Single substitutions in a minibinder against a phage tail assembly protein

The target is a phage tail assembly protein from Rhodobacterales, or possibly one domain of it. The site considered is a mostly helical surface with both nonpolar and charged side chains.

Target sequence: MTRLIQPIHRGETVIAEVAVRKPDTGAMRGLKLTDVLQMDVNSMVRLLPRVTEPALMPSEVEALELPDLLALSSEVVGFFMTAEQIRQERATLQ

Starting sequence of the 65-residue binder: NEEELEEFTEEEAERFVRRFVRKKKELKKEHGDKVKKIIYDFYKKIGGKKNADKMIRAFEKIIAQ

Computed backbone of the complex, before any changes:
Amino acid sequence: MTRLIQPIHRGETVIAEVAVRKPDTGAMRGLKLTDVLQMDVNSMVRLLPRVTEPALMPSEVEALELPDLLALSSEVVGFFMTAEQIRQERATLQ
Amino acid sequence: NEEELEEFTEEEAERFVRRFVRKKKELKKEHGDKVKKIIYDFYKKIGGKKNADKMIRAFEKIIAQ
């Protein structure tokens, strides 16, 4: 569970904590792993709705304060980040 | 194979930070310490203290611009 610095308001409902689950192959549809590993904001706007509980809307991800976006993105990326995958991401920079 | 990453170059650290902080002008001063803690904890976990320190230096350099 990640506690949001700026809770999300859906009318009277307040989302103050969000869980992130491991993305499956379907969650990655239309996304590039290299973009996800780099925490590309556009990729996170598409990915986080697919892997959050409660499921966030893309517009809610767009509105996150930077520390909240980084916290959720770091949890997602943590499921993929091995030393080998990071070496592969570094190779694509060249 | 080792699980620890090779040490980032300063250029690589700056590139990583720029992707995270595209919303630099939206970063409130009160959030800076929280962002640094998140960056530090994540990169220490995956790449060790030396890489985490480089990420913090890169973050501070970028937000000072």

All structures and binding effects described here come from computation, not measurement. Each mutant carries one substitution in the binder and is compared with the parent, the best design up to that point. The first parent is the starting design, which the prediction cannot place reliably on the target.

1. With histidine in place of Glu6, the parent is predicted to remain the better binder. The substitution removes a negative charge from the binder's N-terminal loop. Neither design has a dependable position on the target, so the decline cannot be traced to a contact.

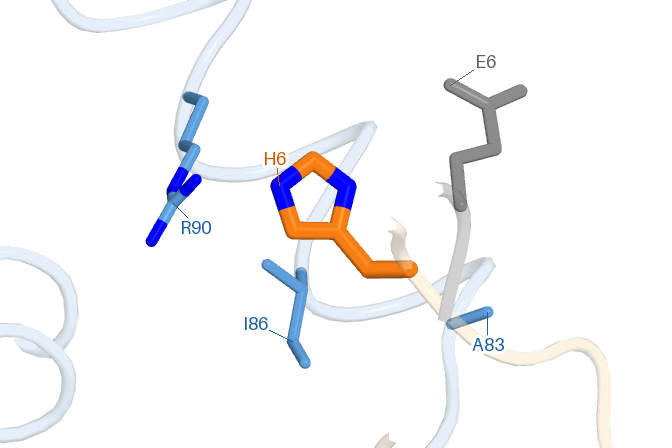
Histidine in place of Glu6 near target Ala83, Ile86 and Arg90, with the parent laid onto the mutant's pose (old side chain gray, new one orange, target residues blue). The close-ups each come from a single predicted structure, whose polar contacts are dashed; the text follows the consensus of the predictions, so the two can differ.

2. With arginine in place of Glu3, predicted binding is essentially untouched. This reverses a charge in the same acidic loop, but the placement stays uncertain, and the parent is kept.

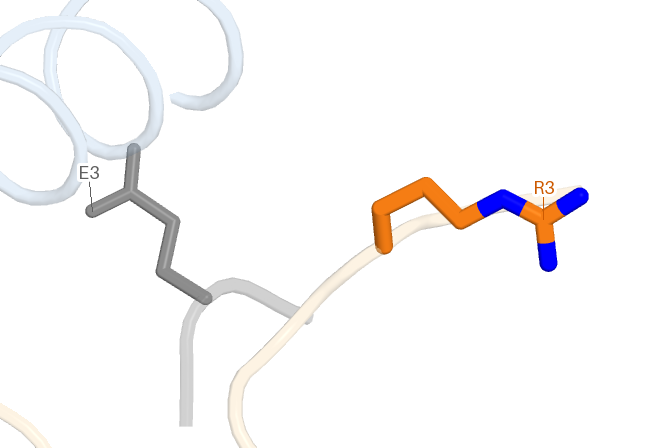
Arginine in place of Glu3, with the parent laid onto the mutant's pose and no target residue close enough to draw.

3. According to the model, lysine in place of Arg22 probably leaves recognition of the target as it was. This loop position, just after the binder's first helix, keeps a long, positively charged side chain. The lysine forms no lasting contact with the target and is not adopted.

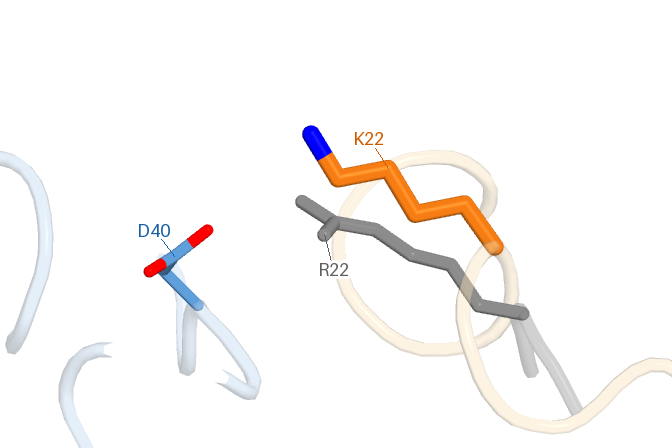
Lysine in place of Arg22, shown with target Asp40.

4. Leucine in place of Arg19 lowers predicted binding relative to the parent. A charged hydrogen-bond donor in the first helix becomes a shorter, purely nonpolar group. Both designs dock too uncertainly to show which property matters, and the arginine stays.

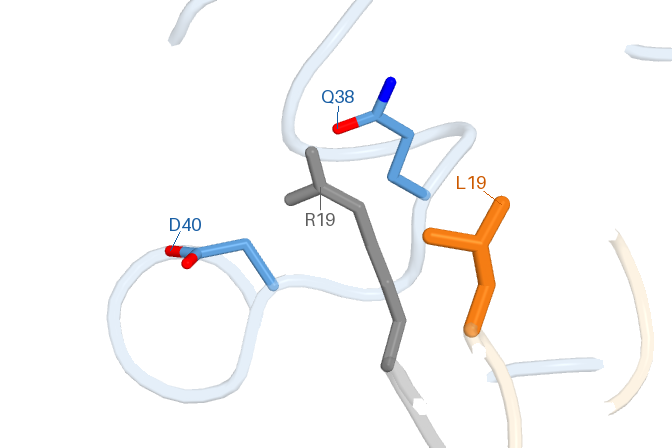
Leucine in place of Arg19, shown with target Gln38 and Asp40.

5. With glutamine in place of Asn1, the mutant is expected to match the parent. The binder's first residue keeps its amide and gains one methylene group, a small change that leaves the docking unresolved. The parent is unchanged.

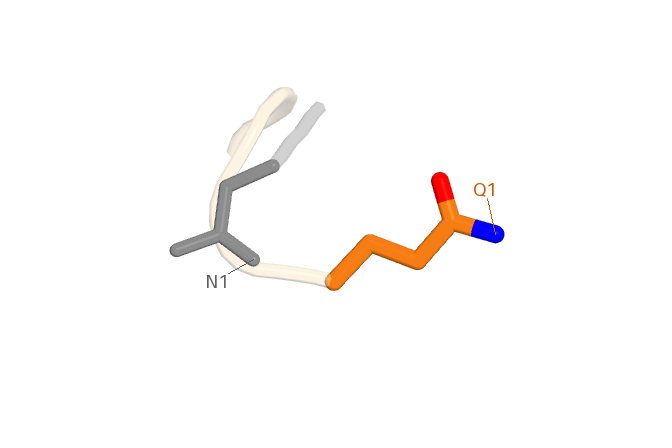
Glutamine in place of Asn1, with the parent laid onto the mutant's pose and no target residue close enough to draw.

6. If leucine stands in place of Lys23, binding is probably compromised in the model. The loop between the binder's first two helices loses a charge and gains a hydrophobic group. There is no trustworthy interface from which to explain the loss, and the lysine is retained.

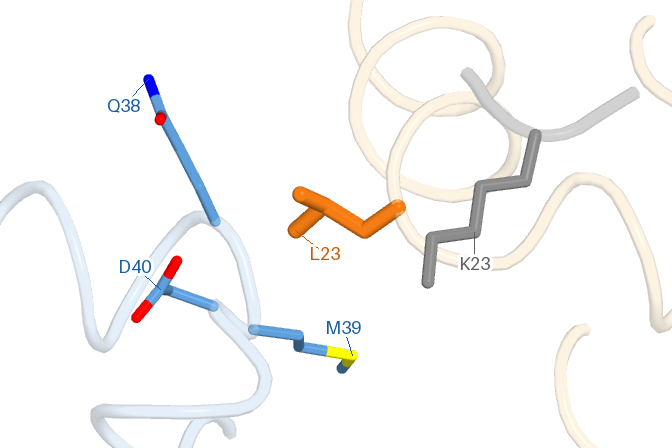
Leucine in place of Lys23 near target Gln38, Met39 and Asp40, with the parent laid onto the mutant's pose.

7. Aspartate in place of Glu2 is predicted to have little effect on recognition of the target. The N-terminal loop keeps its charge on a shorter side chain. The binder still finds no definite position, and the substitution is dropped.

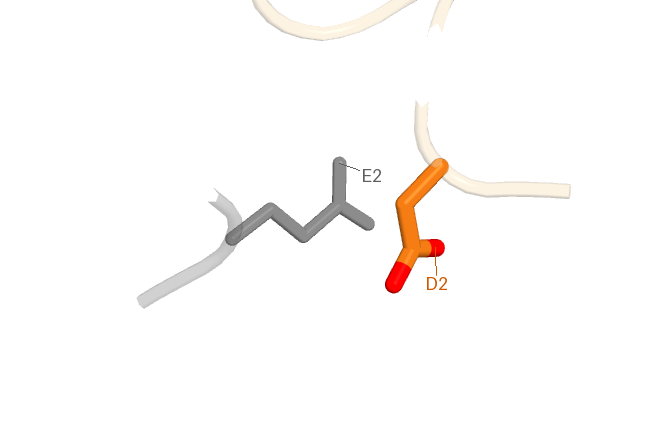
Aspartate in place of Glu2, with the parent laid onto the mutant's pose and no target residue close enough to draw.

8. Phenylalanine in place of Lys34 brings computed binding below that of the parent. A rigid aromatic ring replaces a flexible, charged chain in the binder's second helix. The added nonpolar surface does not settle the binder on the target, and no contact accounts for the decline. The parent stands.

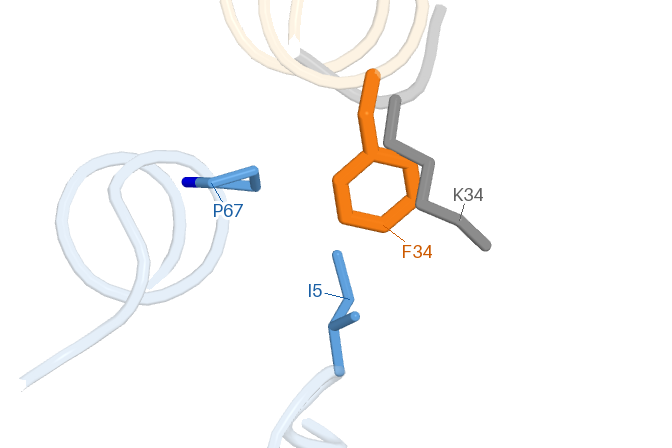
Phenylalanine in place of Lys34, shown with target Ile5 and Pro67.

9. With aspartate in place of Glu12, mutant and parent are predicted to bind about equally. The carboxylate moves closer to the backbone of the first helix. Because neither design is placed with confidence, this says little about the reach that an interface would require here. Glutamate is kept.

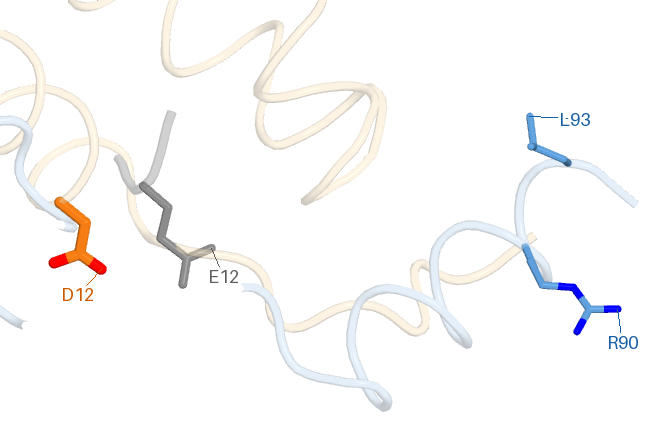
Aspartate in place of Glu12, shown with target Arg90 and Leu93.

10. With valine in place of Gly47, predicted binding is greatly improved. The binder now takes up a defined position, in which the valine, on the second helix, rests against target Ile86. Glycine has no side chain to offer this nonpolar residue, so a plausible inference is that the small branched group completes a hydrophobic patch and helps fix the whole binder in place. This mutant becomes the parent.

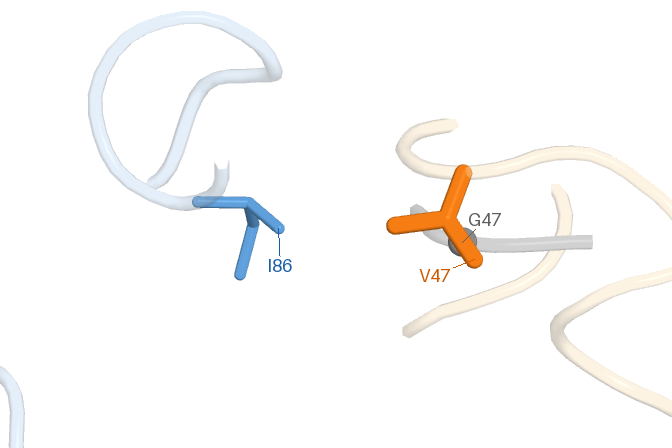
Valine in place of Gly47, shown with target Ile86.

11. In the model, leucine in place of Lys23, now tested alongside Val47, severely impairs recognition of the target. The lysine has no persistent partner, whereas the leucine touches target Leu66. However, binder Arg19 loses its contact with target Met39, and binder Phe20 loses its contact with target Ser74. The new hydrophobic contact may come at the cost of displacing the end of the first helix. Leucine is unfavorable here in both backgrounds, and the parent is retained.

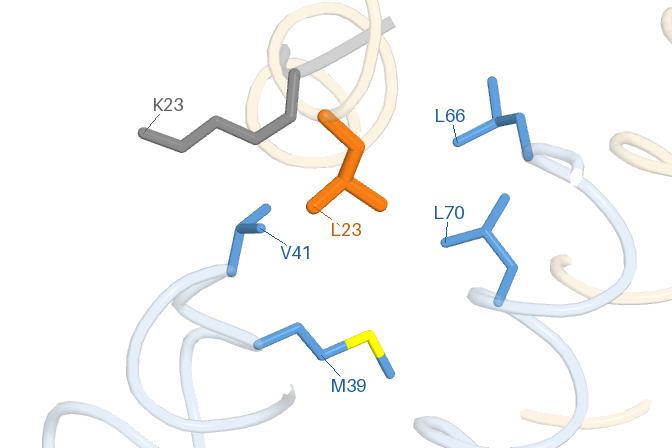
Leucine in place of Lys23, shown with target Met39, Val41, Leu66 and Leu70.

12. Methionine in place of Arg19 sends predicted binding far below that of the parent. On the target, the arginine donates a hydrogen bond to the Leu37 backbone, lies along Gln38 and Met39, and forms a salt bridge with Glu89. Methionine is also long and flexible but can supply neither polar interaction, and the mutant no longer docks reliably. Together with the leucine in mutant 4, this suggests that the position needs the charged, hydrogen-bonding end of the side chain. Arg19 stays.

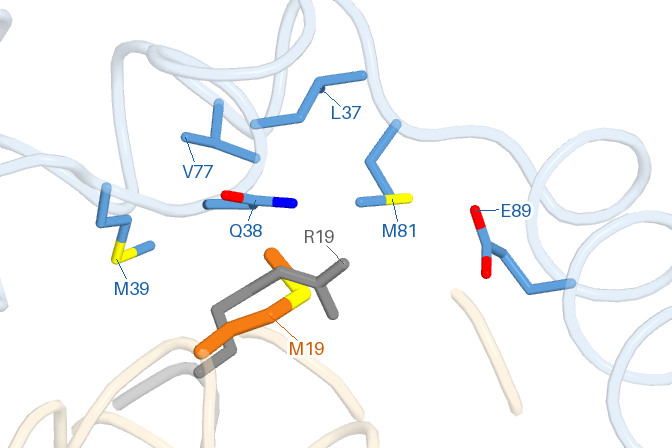
Methionine in place of Arg19, shown with target Leu37, Gln38, Met39, Val77, Met81 and Glu89.

13. With glycine in place of Arg22, the parent is expected to be the stronger binder. Neither residue engages the target consistently, but binder Phe42, in the second helix, loses its contact with target Met39. The effect is probably indirect: glycine allows the backbone more freedom and may loosen the link between the helices. That reading fits the neutral result for lysine in the starting design. The substitution is rejected.

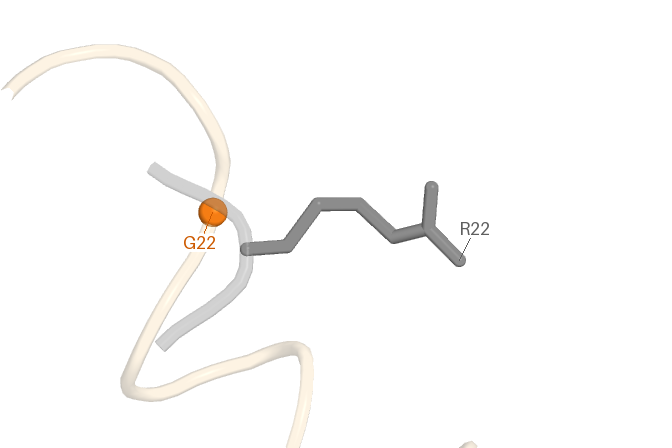
Glycine in place of Arg22, with no target residue close enough to draw.

14. If isoleucine is put in place of Val47, modelled binding is badly compromised. Valine sits against target Ile86, and although isoleucine is only one methylene group larger, the mutant loses its defined placement. Since glycine also fares much worse than valine, the likely requirement is a close fit, with enough side chain to reach the target but not enough to crowd it. Valine is kept.

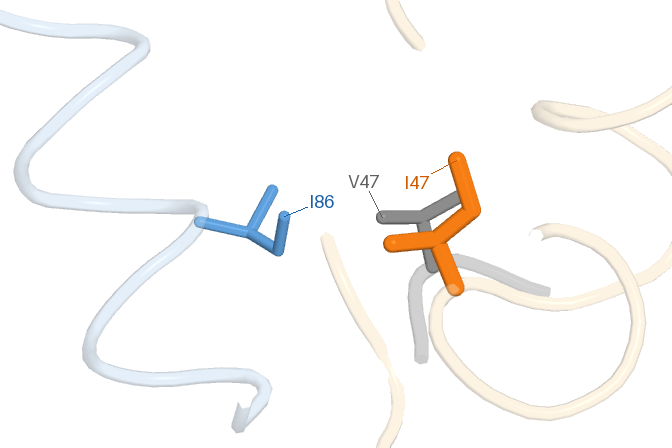
Isoleucine in place of Val47, shown with target Ile86.

15. Lysine in place of Glu11 is predicted to enhance recognition of the target. Neither side chain, near the start of the first helix, holds a contact with the target, so the contacts do not explain the gain. Reversing one charge in this glutamate-rich stretch may ease repulsion within the binder, but that is conjecture. The mutant, which also carries Val47, becomes the parent.

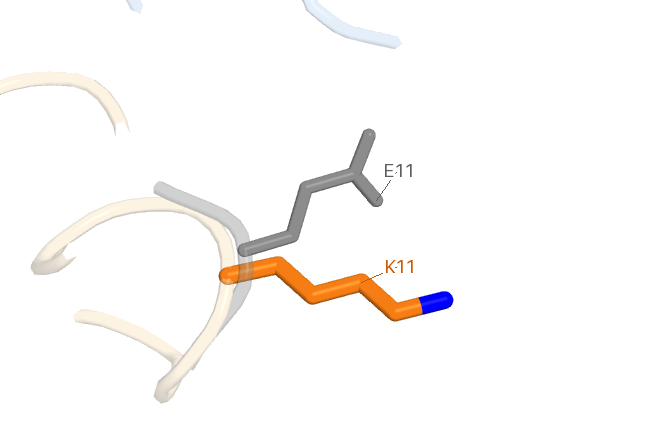
Lysine in place of Glu11, with no target residue close enough to draw.

16. Glutamine in place of His31 leaves computed binding level with the parent. The histidine, early in the second helix, lies against target Glu65 and Pro67. Glutamine preserves the contact with Pro67 and forms a hydrogen bond to Glu65. The two polar side chains appear to serve about equally well, so the new hydrogen bond brings no net gain. Histidine is retained.

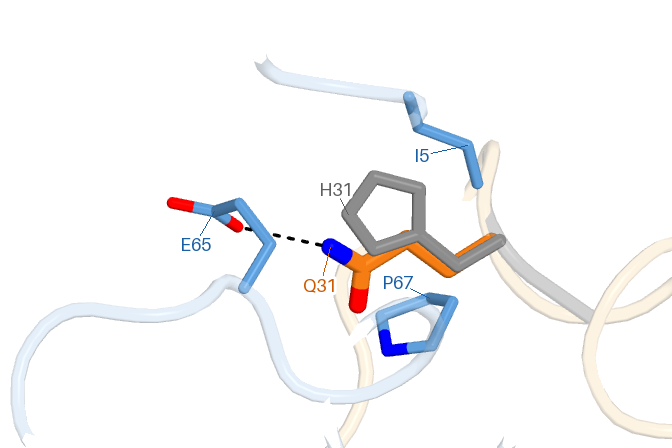
Glutamine in place of His31, shown with target Ile5, Glu65 and Pro67.

17. With lysine in place of Glu7, the parent is predicted to be by far the better binder. The backbone of Glu7, in the N-terminal loop, forms a hydrogen bond with target Arg90, and the mutant has no reliable placement. Lysine has the same backbone groups, so that bond does not directly explain the loss. The glutamate side chain may instead help hold the loop in a suitable shape. The parent is kept.

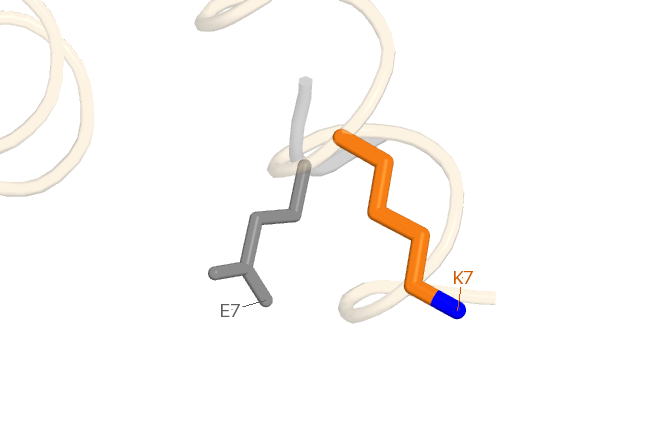
Lysine in place of Glu7, with the mutant laid onto the parent's pose and no target residue close enough to draw.

18. With aspartate in place of Glu7, predicted binding is severely weakened. The parent's backbone hydrogen bond to target Arg90 again gives way to uncertain docking, although the negative charge is preserved. Charge alone therefore cannot account for both results at this position. Glutamate's length or backbone preferences may also matter, but the contacts do not settle the question. Glu7 stays.

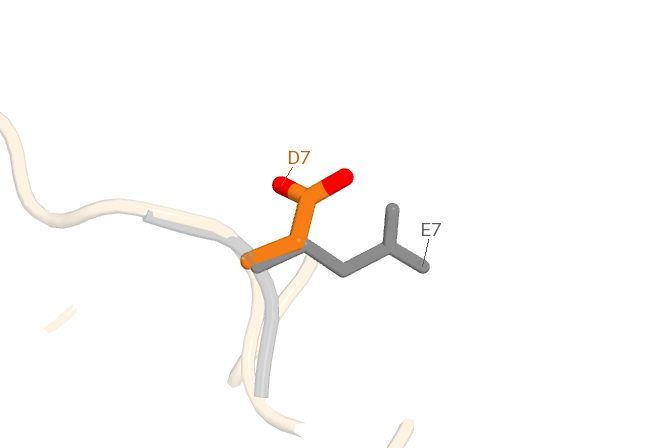
Aspartate in place of Glu7, with the mutant laid onto the parent's pose and no target residue close enough to draw.

The best design overall is mutant 15, with valine in place of Gly47 and lysine in place of Glu11. It is predicted to bind far better than the starting design, through a confidently modelled interface.

Final sequence: NEEELEEFTEKEAERFVRRFVRKKKELKKEHGDKVKKIIYDFYKKIVGKKNADKMIRAFEKIIAQ

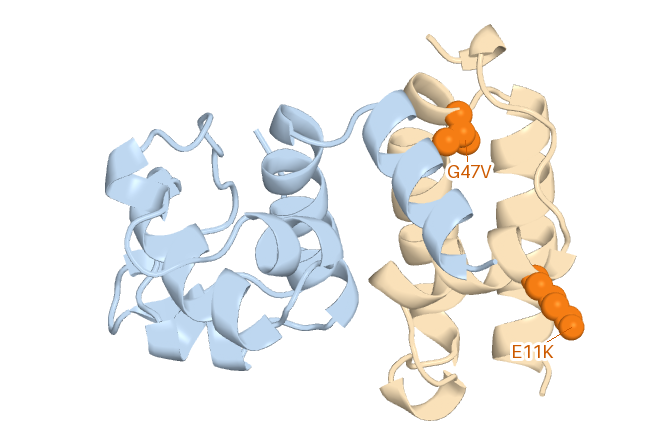
The whole final complex, with the target in pale blue, the binder in pale orange, and the substituted side chains Lys11 and Val47 as orange spheres.

The predictions favor a binder that covers two nonpolar areas of this target. Around target Ile86, the binder supplies Leu5, Phe8, Phe16 and Val47, with Ile46 nearby against target Met81 and Thr82. Position 47 is best served by valine among the residues tried. Across target Met39, Pro67, Leu70, Ser74 and Val77, the cover comes from binder Phe20, Val35, Ile38 and Phe42. Apart from Val47, these hydrophobic residues are not varied, so their roles are inferred from the modelled structure alone.

Polar interactions border this surface. The best supported are those of binder Arg19, which links the target's Leu37 backbone and Glu89. Target Arg90 forms a salt bridge with binder Glu12 and hydrogen bonds with the backbone of binder Glu6 and Glu7. Binder Glu4 pairs with target Arg87, and binder Lys28 with target Glu65. The predictions favor keeping glutamate at binder position 7, accept either histidine or glutamine at position 31, and prefer lysine to glutamate at position 11, despite its lack of a steady contact.

In the binder, the predictions argue against nonpolar replacements for Arg19, glycine or isoleucine at position 47, lysine or aspartate at position 7, glycine at position 22 and leucine at position 23. Histidine at position 6 and phenylalanine at position 34 are also disfavored, though only in a background with no reliable placement. A new contact is not necessarily a gain, and the predictions favor preserving the fit of the interface as a whole.